# Shaping a nanobody against a viral tail protein

The target, a tail protein from a viral metagenome: MADFRTIVNVAALAAFSDAGAEVVFGFEADSQLIINQSTIDVEISWDGQNVHKVLRPNEPDVATSWDHHKRTRVYVRRGAVPPGVANVEIIAATK

The starting nanobody: QVQLVESGGGSVQAGGSLRLSCAASGSTSSIEVMGWYRQAPGKQRELVAAIAIGGLTAYADFVKGRFTISRDNAKNTVYLQMNSLKPEDTAVYYCKAGRKDEEDPYRKIDYWGQGTQVTVSS

Here is the predicted structure of the unmutated complex.
Amino acid sequence: MADFRTIVNVAALAAFSDAGAEVVFGFEADSQLIINQSTIDVEISWDGQNVHKVLRPNEPDVATSWDHHKRTRVYVRRGAVPPGVANVEIIAATK
Amino acid sequence: QVQLVESGGGSVQAGGSLRLSCAASGSTSSIEVMGWYRQAPGKQRELVAAIAIGGLTAYADFVKGRFTISRDNAKNTVYLQMNSLKPEDTAVYYCKAGRKDEEDPYRKIDYWGQGTQVTVSS
Repeated sequence: MADFRTIVNVAALAAFSDAGAEVVFGFEADSQLIINQSTIDVEISWDGQNVHKVLRPNEPDVATSWDHHKRTRVYVRRGAVPPGVANVEIIAATK
Repeated sequence: QVQLVESGGGSVQAGGSLRLSCAASGSTSSIEVMGWYRQAPGKQRELVAAIAIGGLTAYADFVKGRFTISRDNAKNTVYLQMNSLKPEDTAVYYCKAGRKDEEDPYRKIDYWGQGTQVTVSS
């Protein structure tokens, strides 16, 4: 069983191509839980190109579980300019 | 399409414990995450804890190990065990369930319970 947990400050991440926007798990995850702990919208991508989810500040518990779509990484970026730190917690695991 | 019913709230003295339950019914097969939020008078609703269908959990920083979220898969029920309660934990606690849209699995649909009052006296 593998697991992964990190916190990413997206305040300086305007594009999925920015350094630090790509979060690599090191394994094919069976599940993910991504929590927007900031005061702004946060945009999520699994291909680094398309926005697949927008996490609003009042919806930080929305898990993006892809039981049939294993992923090795996730991309995160800010959806607005925050007043300061904009943390996103990213959790991934195998069964 | 999904109904959430919270129970287990009430009044306790500081240092006490309560266990909240949230039973989900209806079209529950596509629920991906359930969680607990709270709202104190004059404050914004804030995340307390979340649990994903795969069992991953996350907690707000203010929990500091005092609360534990868990799920009973057979009953479609999530629990919040709250220990070492403080007066600042006084709030209405809401259960939330998120499910994927049937036509677009990247979209989420949220359901909220009616809330249960927790009051902690000093």

The site lies mostly on the target's strands, where hydrophobic Leu33, Ile35, Pro60, Val62 and Ile91 sit alongside charged Arg5, Lys53, Glu59 and Asp61. Every structure and binding effect we discuss is computed, not measured. Numbering runs sequentially along each chain, without an antibody scheme. Each trial alters the parent sequence, the nanobody's best version so far.

## Trial 1

We begin with valine 33 to leucine, glycine 54 to valine, arginine 107 to lysine and lysine 108 to asparagine. Val33, in CDR1, rests on target Val62 and Ala63; the others barely make contact.

According to the prediction, this variant binds about as well as the parent sequence, which stays. The new leucine spans target Pro60 to Val62 and Asn108 hydrogen-bonds to target Asp61, without evident net benefit.

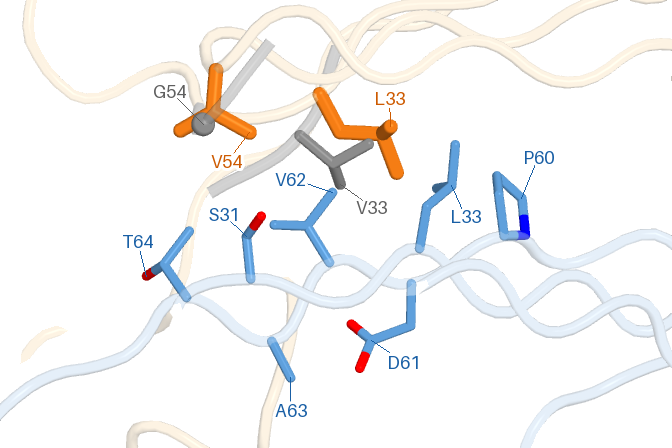
Valine 33 to leucine and glycine 54 to valine near target Ser31, Pro60 and Val62, with old side chains gray, new ones orange and target residues blue. Only one of the repeated predictions is pictured each time, with dashes for its possible hydrogen bonds; the description keeps to bonds found in a majority of the models.

## Trial 2

Next come alanine 58 to glycine and lysine 108 to asparagine. Ala58, in CDR2, sits against target Ile35; Lys108, in CDR3, grazes target Lys53 and Val62.

Note that this pair improves predicted affinity, so we keep both. Neither new residue touches much, but the backbones of nanobody Tyr59 and Tyr106 gain hydrogen bonds to target Gln37 and Lys53. Removing a methyl group and a positive charge may allow a closer approach.

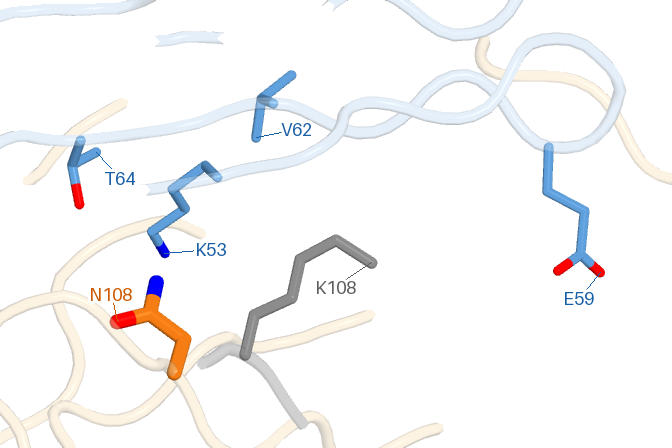
Lysine 108 to asparagine, with target Lys53, Glu59 and Val62.

## Trial 3

Now take valine 33 to leucine, threonine 57 to phenylalanine and tyrosine 106 to asparagine. Val33 contacts target Val62, and Thr57's backbone bonds to target Arg5. Tyr106 lies against target Trp46 and His52 and hydrogen-bonds to Lys53 and Arg71.

The combination seems to diminish predicted affinity and is dropped. The leucine adds target Pro60 and the Arg5 bond survives, but Asn106 keeps only the Lys53 bond. Lost aromatic packing may be costly in this pose.

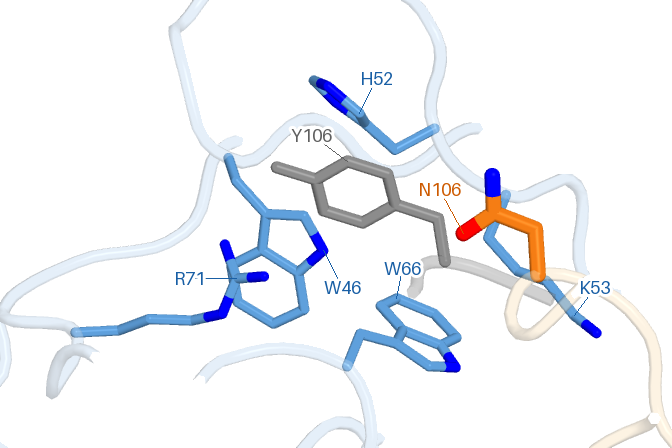
Tyrosine 106 to asparagine, with target Trp46, His52, Lys53 and Arg71.

## Trial 4

Here we have glutamate 32 to aspartate, alanine 50 to threonine and tyrosine 106 to asparagine. Glu32 hydrogen-bonds to target Thr64, Ala50 brushes target Leu33, and Tyr106 sits as before.

The computed verdict is improved binding, and all three carry forward. The nanobody shifts: its Thr50 meets target Ile35, Tyr37 bonds to target Asn58's backbone, and Lys100 forms a salt bridge with target Asp61. These gains plausibly outweigh the lost tyrosine contacts.

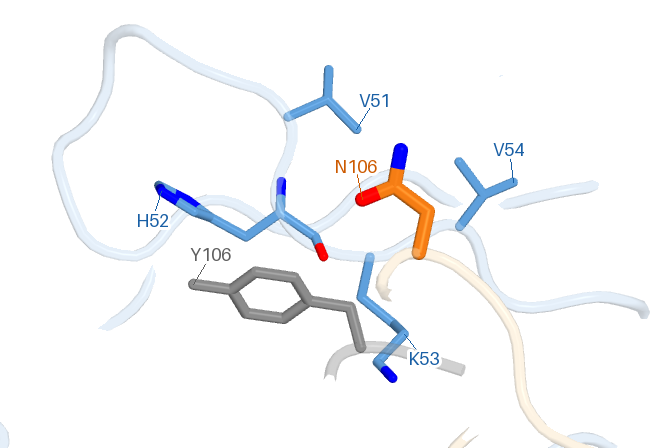
Tyrosine 106 to asparagine near target His52 and Lys53, with the old binder laid onto the new pose.

## Trial 5

Consider threonine 57 to phenylalanine with arginine 107 to lysine. Thr57 holds target Arg5, while Arg107 lies near the like-charged target Arg56.

It seems this pair is inconsequential for predicted binding, so the parent sequence stands. Lys107 finds no steady partner, and Phe57 retains the Arg5 bond, which needs only backbone atoms.

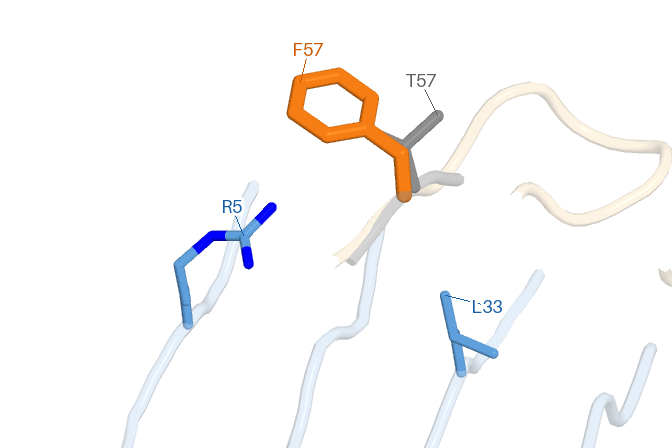
Threonine 57 to phenylalanine, with target Arg5 and Leu33.

## Trial 6

We turn to alanine 52 to methionine and threonine 57 to arginine, both in CDR2. Ala52 nestles against target Leu33 and Val62; Thr57 bonds to Arg5.

According to the prediction, this variant binds far worse, and we discard it. Met52 reaches target Ser31 and Ser65, the Arg5 bond disappears, and the shifted nanobody loses its Val33 packing. Crowding at 52 or repulsion between the arginines could be responsible.

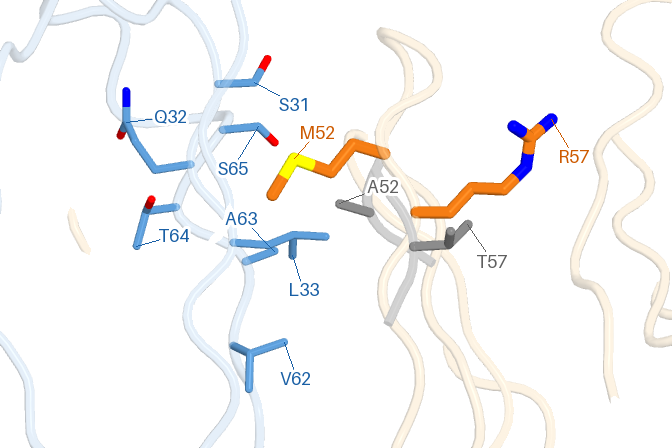
Alanine 52 to methionine and threonine 57 to arginine, with target Ser31, Leu33, Val62 and Ser65.

## Trial 7

The substitutions are valine 33 to leucine, asparagine 106 to isoleucine and arginine 107 to isoleucine. Val33 covers target Pro60 and Val62, Asn106 skims target Val51 to Val54, and Arg107 neighbors target Arg56.

Predicted affinity weakens, so none is kept. The leucine retains both partners, Ile106's backbone bonds to target Lys53, and Ile107 has no lasting contact. These contacts don't explain the decline.

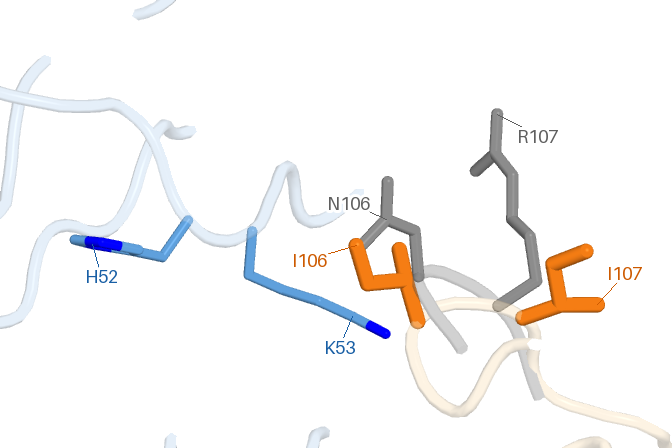
Asparagine 106 and arginine 107 to isoleucine near target His52 and Lys53, with the old binder laid onto the new pose.

## Trial 8

From the same contacts, we try valine 33 to leucine, threonine 57 to serine, asparagine 106 to tyrosine and arginine 107 to aspartate.

This set seems to diminish modelled affinity and is set aside. Tyr106 regains target His52 and bonds to Lys53, but nanobody Pro105 loses its bond to Lys53, and Asn108 its bonds to Lys53 and target Glu59. That polar network may matter more than the ring.

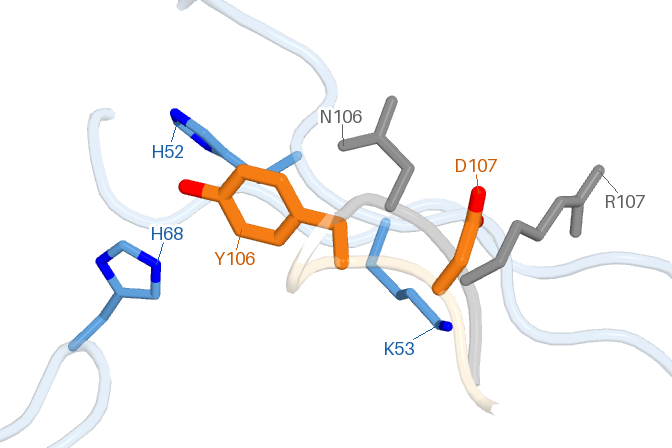
Asparagine 106 to tyrosine and arginine 107 to aspartate near target His52 and Lys53, with the old binder laid onto the new pose.

## Trial 9

Now we pair valine 33 to leucine with threonine 57 to phenylalanine. The old residues engage target Pro60, Val62 and Arg5.

The computed verdict is essentially unchanged binding, and the parent sequence remains. The larger side chains keep the same partners, suggesting that both positions tolerate extra hydrophobic bulk.

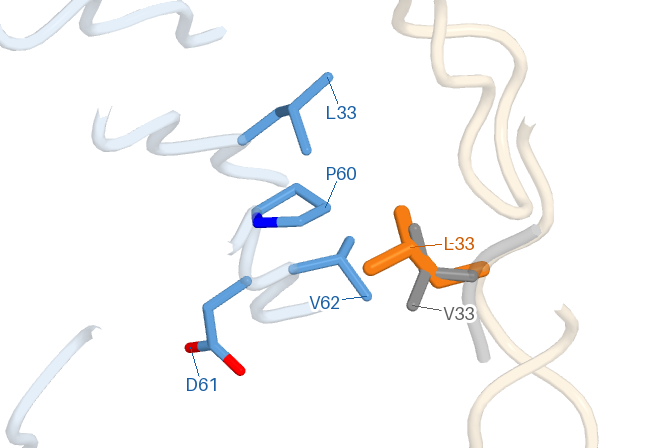
Valine 33 to leucine, with target Pro60, Asp61 and Val62.

## Trial 10

In CDR3, take proline 105 to tyrosine and asparagine 108 to glutamate. Both original residues hydrogen-bond to target Lys53, and Asn108 also to Glu59.

It seems this pair is highly unfavorable to predicted binding, so it goes no further. Those bonds vanish and the pose moves. Glutamate may be repelled by target Glu59, and losing proline may loosen the loop.

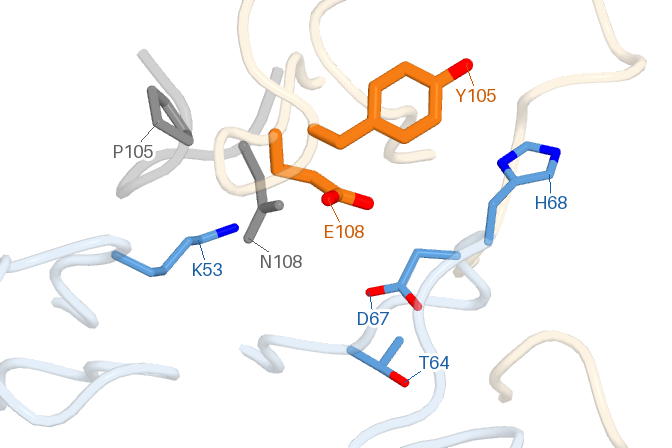
Proline 105 to tyrosine and asparagine 108 to glutamate near target Lys53 and Asp67, with the old binder laid onto the new pose.

## Trial 11

Next are glycine 58 to alanine, glutamate 103 to tyrosine, asparagine 106 to tyrosine and arginine 107 to lysine. Gly58 lightly touches the target around Ile35, Glu103 has no steady partner, and Asn106 and Arg107 sit as before.

According to the prediction, this variant binds much worse and is rejected. Ala58 and Tyr106 recover their packing on target Ile35, Trp46 and His52, but the nanobody shifts, losing its Val33 contacts and Tyr37 bond. The restored side chains may be incompatible with the parent's pose.

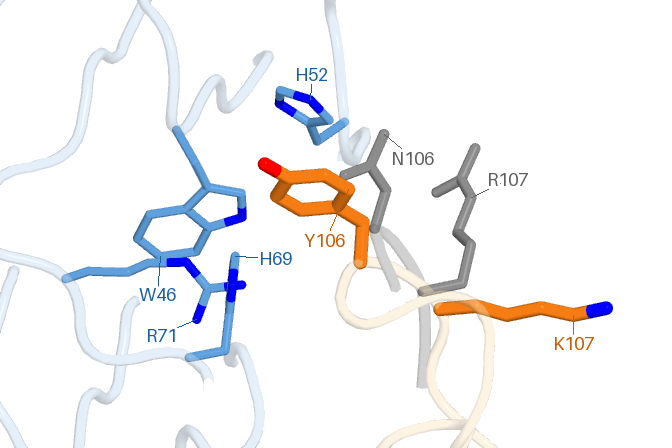
Asparagine 106 to tyrosine and arginine 107 to lysine near target Trp46 and His52, with the old binder laid onto the new pose.

## Trial 12

We combine valine 33 to leucine, glycine 54 to valine, threonine 57 to phenylalanine and glutamate 103 to tyrosine. Val33 and Thr57 engage target Pro60, Val62 and Arg5; the other two lack steady contacts.

Note that predicted affinity improves, and all four join the parent sequence. The leucine adds target Asp61, Val54 grazes target Ser31, Val62 and Thr64, and nanobody Leu47's backbone bonds to target Asn58. Since trial 9 was neutral, Val54 or Tyr103 probably contributes, although Tyr103 makes no steady contact.

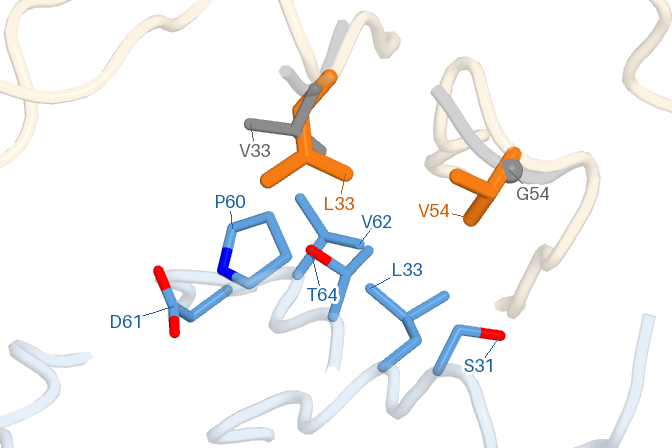
Valine 33 to leucine and glycine 54 to valine, with target Ser31 and Pro60 to Val62.

## Trial 13

Here come aspartate 32 to glutamate, leucine 33 to alanine, threonine 50 to asparagine and tyrosine 59 to phenylalanine. The first three pack across target Ile35 and Pro60 to Val62; Tyr59's backbone bonds to target Gln37.

These seem to diminish predicted affinity sharply and are dropped. No reliable pose emerges, so we can only suspect that a smaller residue at 33 and a more polar one at 50 undermine the hydrophobic center.

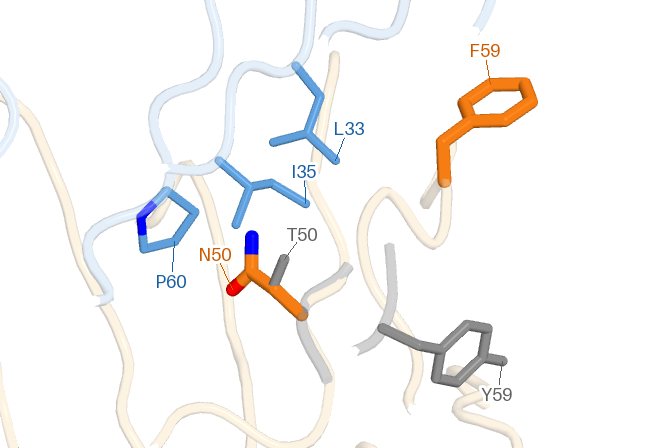
Threonine 50 to asparagine and tyrosine 59 to phenylalanine near target Ile35 and Pro60, with the variant laid onto the earlier pose.

## Trial 14

Consider leucine 33 to isoleucine, glycine 58 to alanine, asparagine 106 to aspartate and asparagine 108 to arginine. The leucine spans target Pro60 to Val62, Gly58 brushes target Ile35, and both asparagines bond to target Lys53, Asn108 also to Glu59.

The computed verdict is greatly reduced binding; the parent sequence holds. Ala58 presses on Ile35, Arg108 loses the asparagine's bonds, and nanobody Lys100 loses its salt bridge. Arg108, now near target Asp61, may disturb that pairing.

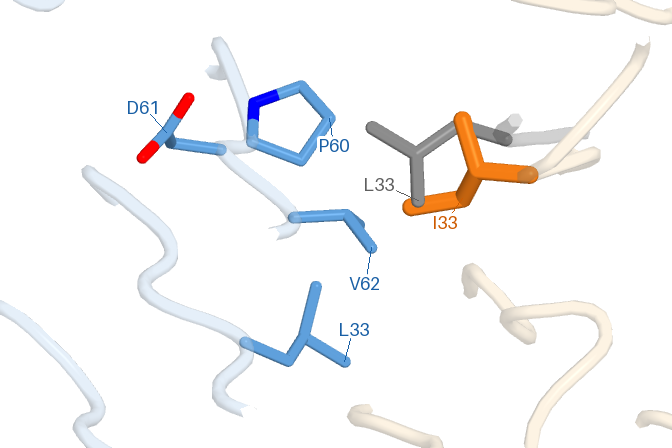
Leucine 33 to isoleucine, with target Pro60, Asp61 and Val62.

## Trial 15

Now take leucine 33 to valine, leucine 56 to phenylalanine and asparagine 106 to methionine. Leu56 lies on target Ser31 to Leu33 and Ile91; the others sit as before.

It seems this set is unfavorable to predicted binding, and we leave it. Phe56 adds target Ala92 and Ala93, and Met106 packs on target Val51 and His52. However, Val33 misses target Asp61 and nanobody Ala52 leaves target Val62, so peripheral gains may come at the center's expense.

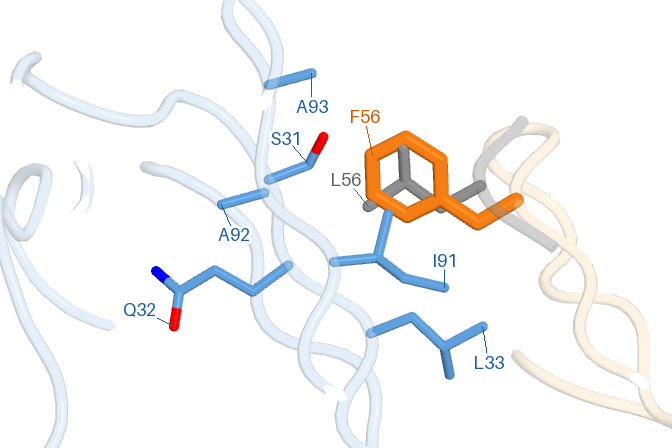
Leucine 56 to phenylalanine, with target Ser31 to Leu33 and Ile91 to Ala93.

## Trial 16

We try glycine 58 to asparagine, lysine 100 to proline, proline 105 to valine and asparagine 106 to serine. Gly58 skims target Ile35, Lys100 bonds to target Asp61 and Val62's backbone, and Pro105 and Asn106 contact target Lys53.

According to the prediction, this variant binds far worse and is not kept. The nanobody's new Asn58 bonds to target Glu89, but its Thr50 loses target Ile35, Ser106 loses contact, and Pro100 cannot form the salt bridge. Those losses probably dominate.

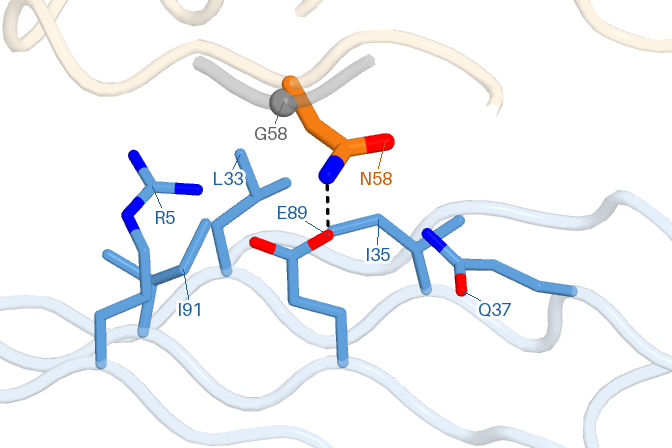
Glycine 58 to asparagine, with target Ile35, Gln37 and Glu89.

## What this target wants

The best design comes from trial 12, with a confidently modelled interface and far better predicted binding than the start: QVQLVESGGGSVQAGGSLRLSCAASGSTSSIDLMGWYRQAPGKQRELVATIAIVGLFGYADFVKGRFTISRDNAKNTVYLQMNSLKPEDTAVYYCKAGRKDEYDPNRNIDYWGQGTQVTVSS

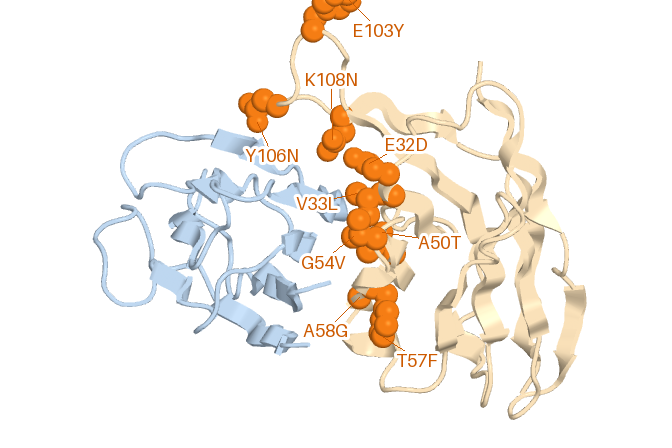
The final complex, with the target pale blue, the nanobody pale orange and side chains that differ from the start as orange spheres.

The predictions favor compact packing on the target's hydrophobic strands: nanobody Asp32, Leu33, Thr50 and Ala52 across target Ile35, Pro60 and Val62, and nanobody Leu56 against target Leu33 and Ile91. They favor glycine at nanobody position 58, since every variant that adds a side chain back fares far worse, though always alongside other substitutions.

Around this center, they favor polar anchors: nanobody Lys100 for target Asp61, Asn106 and Asn108 for target Lys53 and Glu59, and framework Tyr37 and Leu47 for target Asn58. Nanobody positions 57 and 59 bond through their backbones to target Arg5 and Gln37, and 57 accepts threonine or phenylalanine.

With the caution that substitutions came in groups, the predictions argue against bulk at nanobody position 52, arginine at 57, charge at 108, and replacing Lys100 or Pro105. Above all, they favor preserving the central packing and polar anchors over adding contacts at the edge.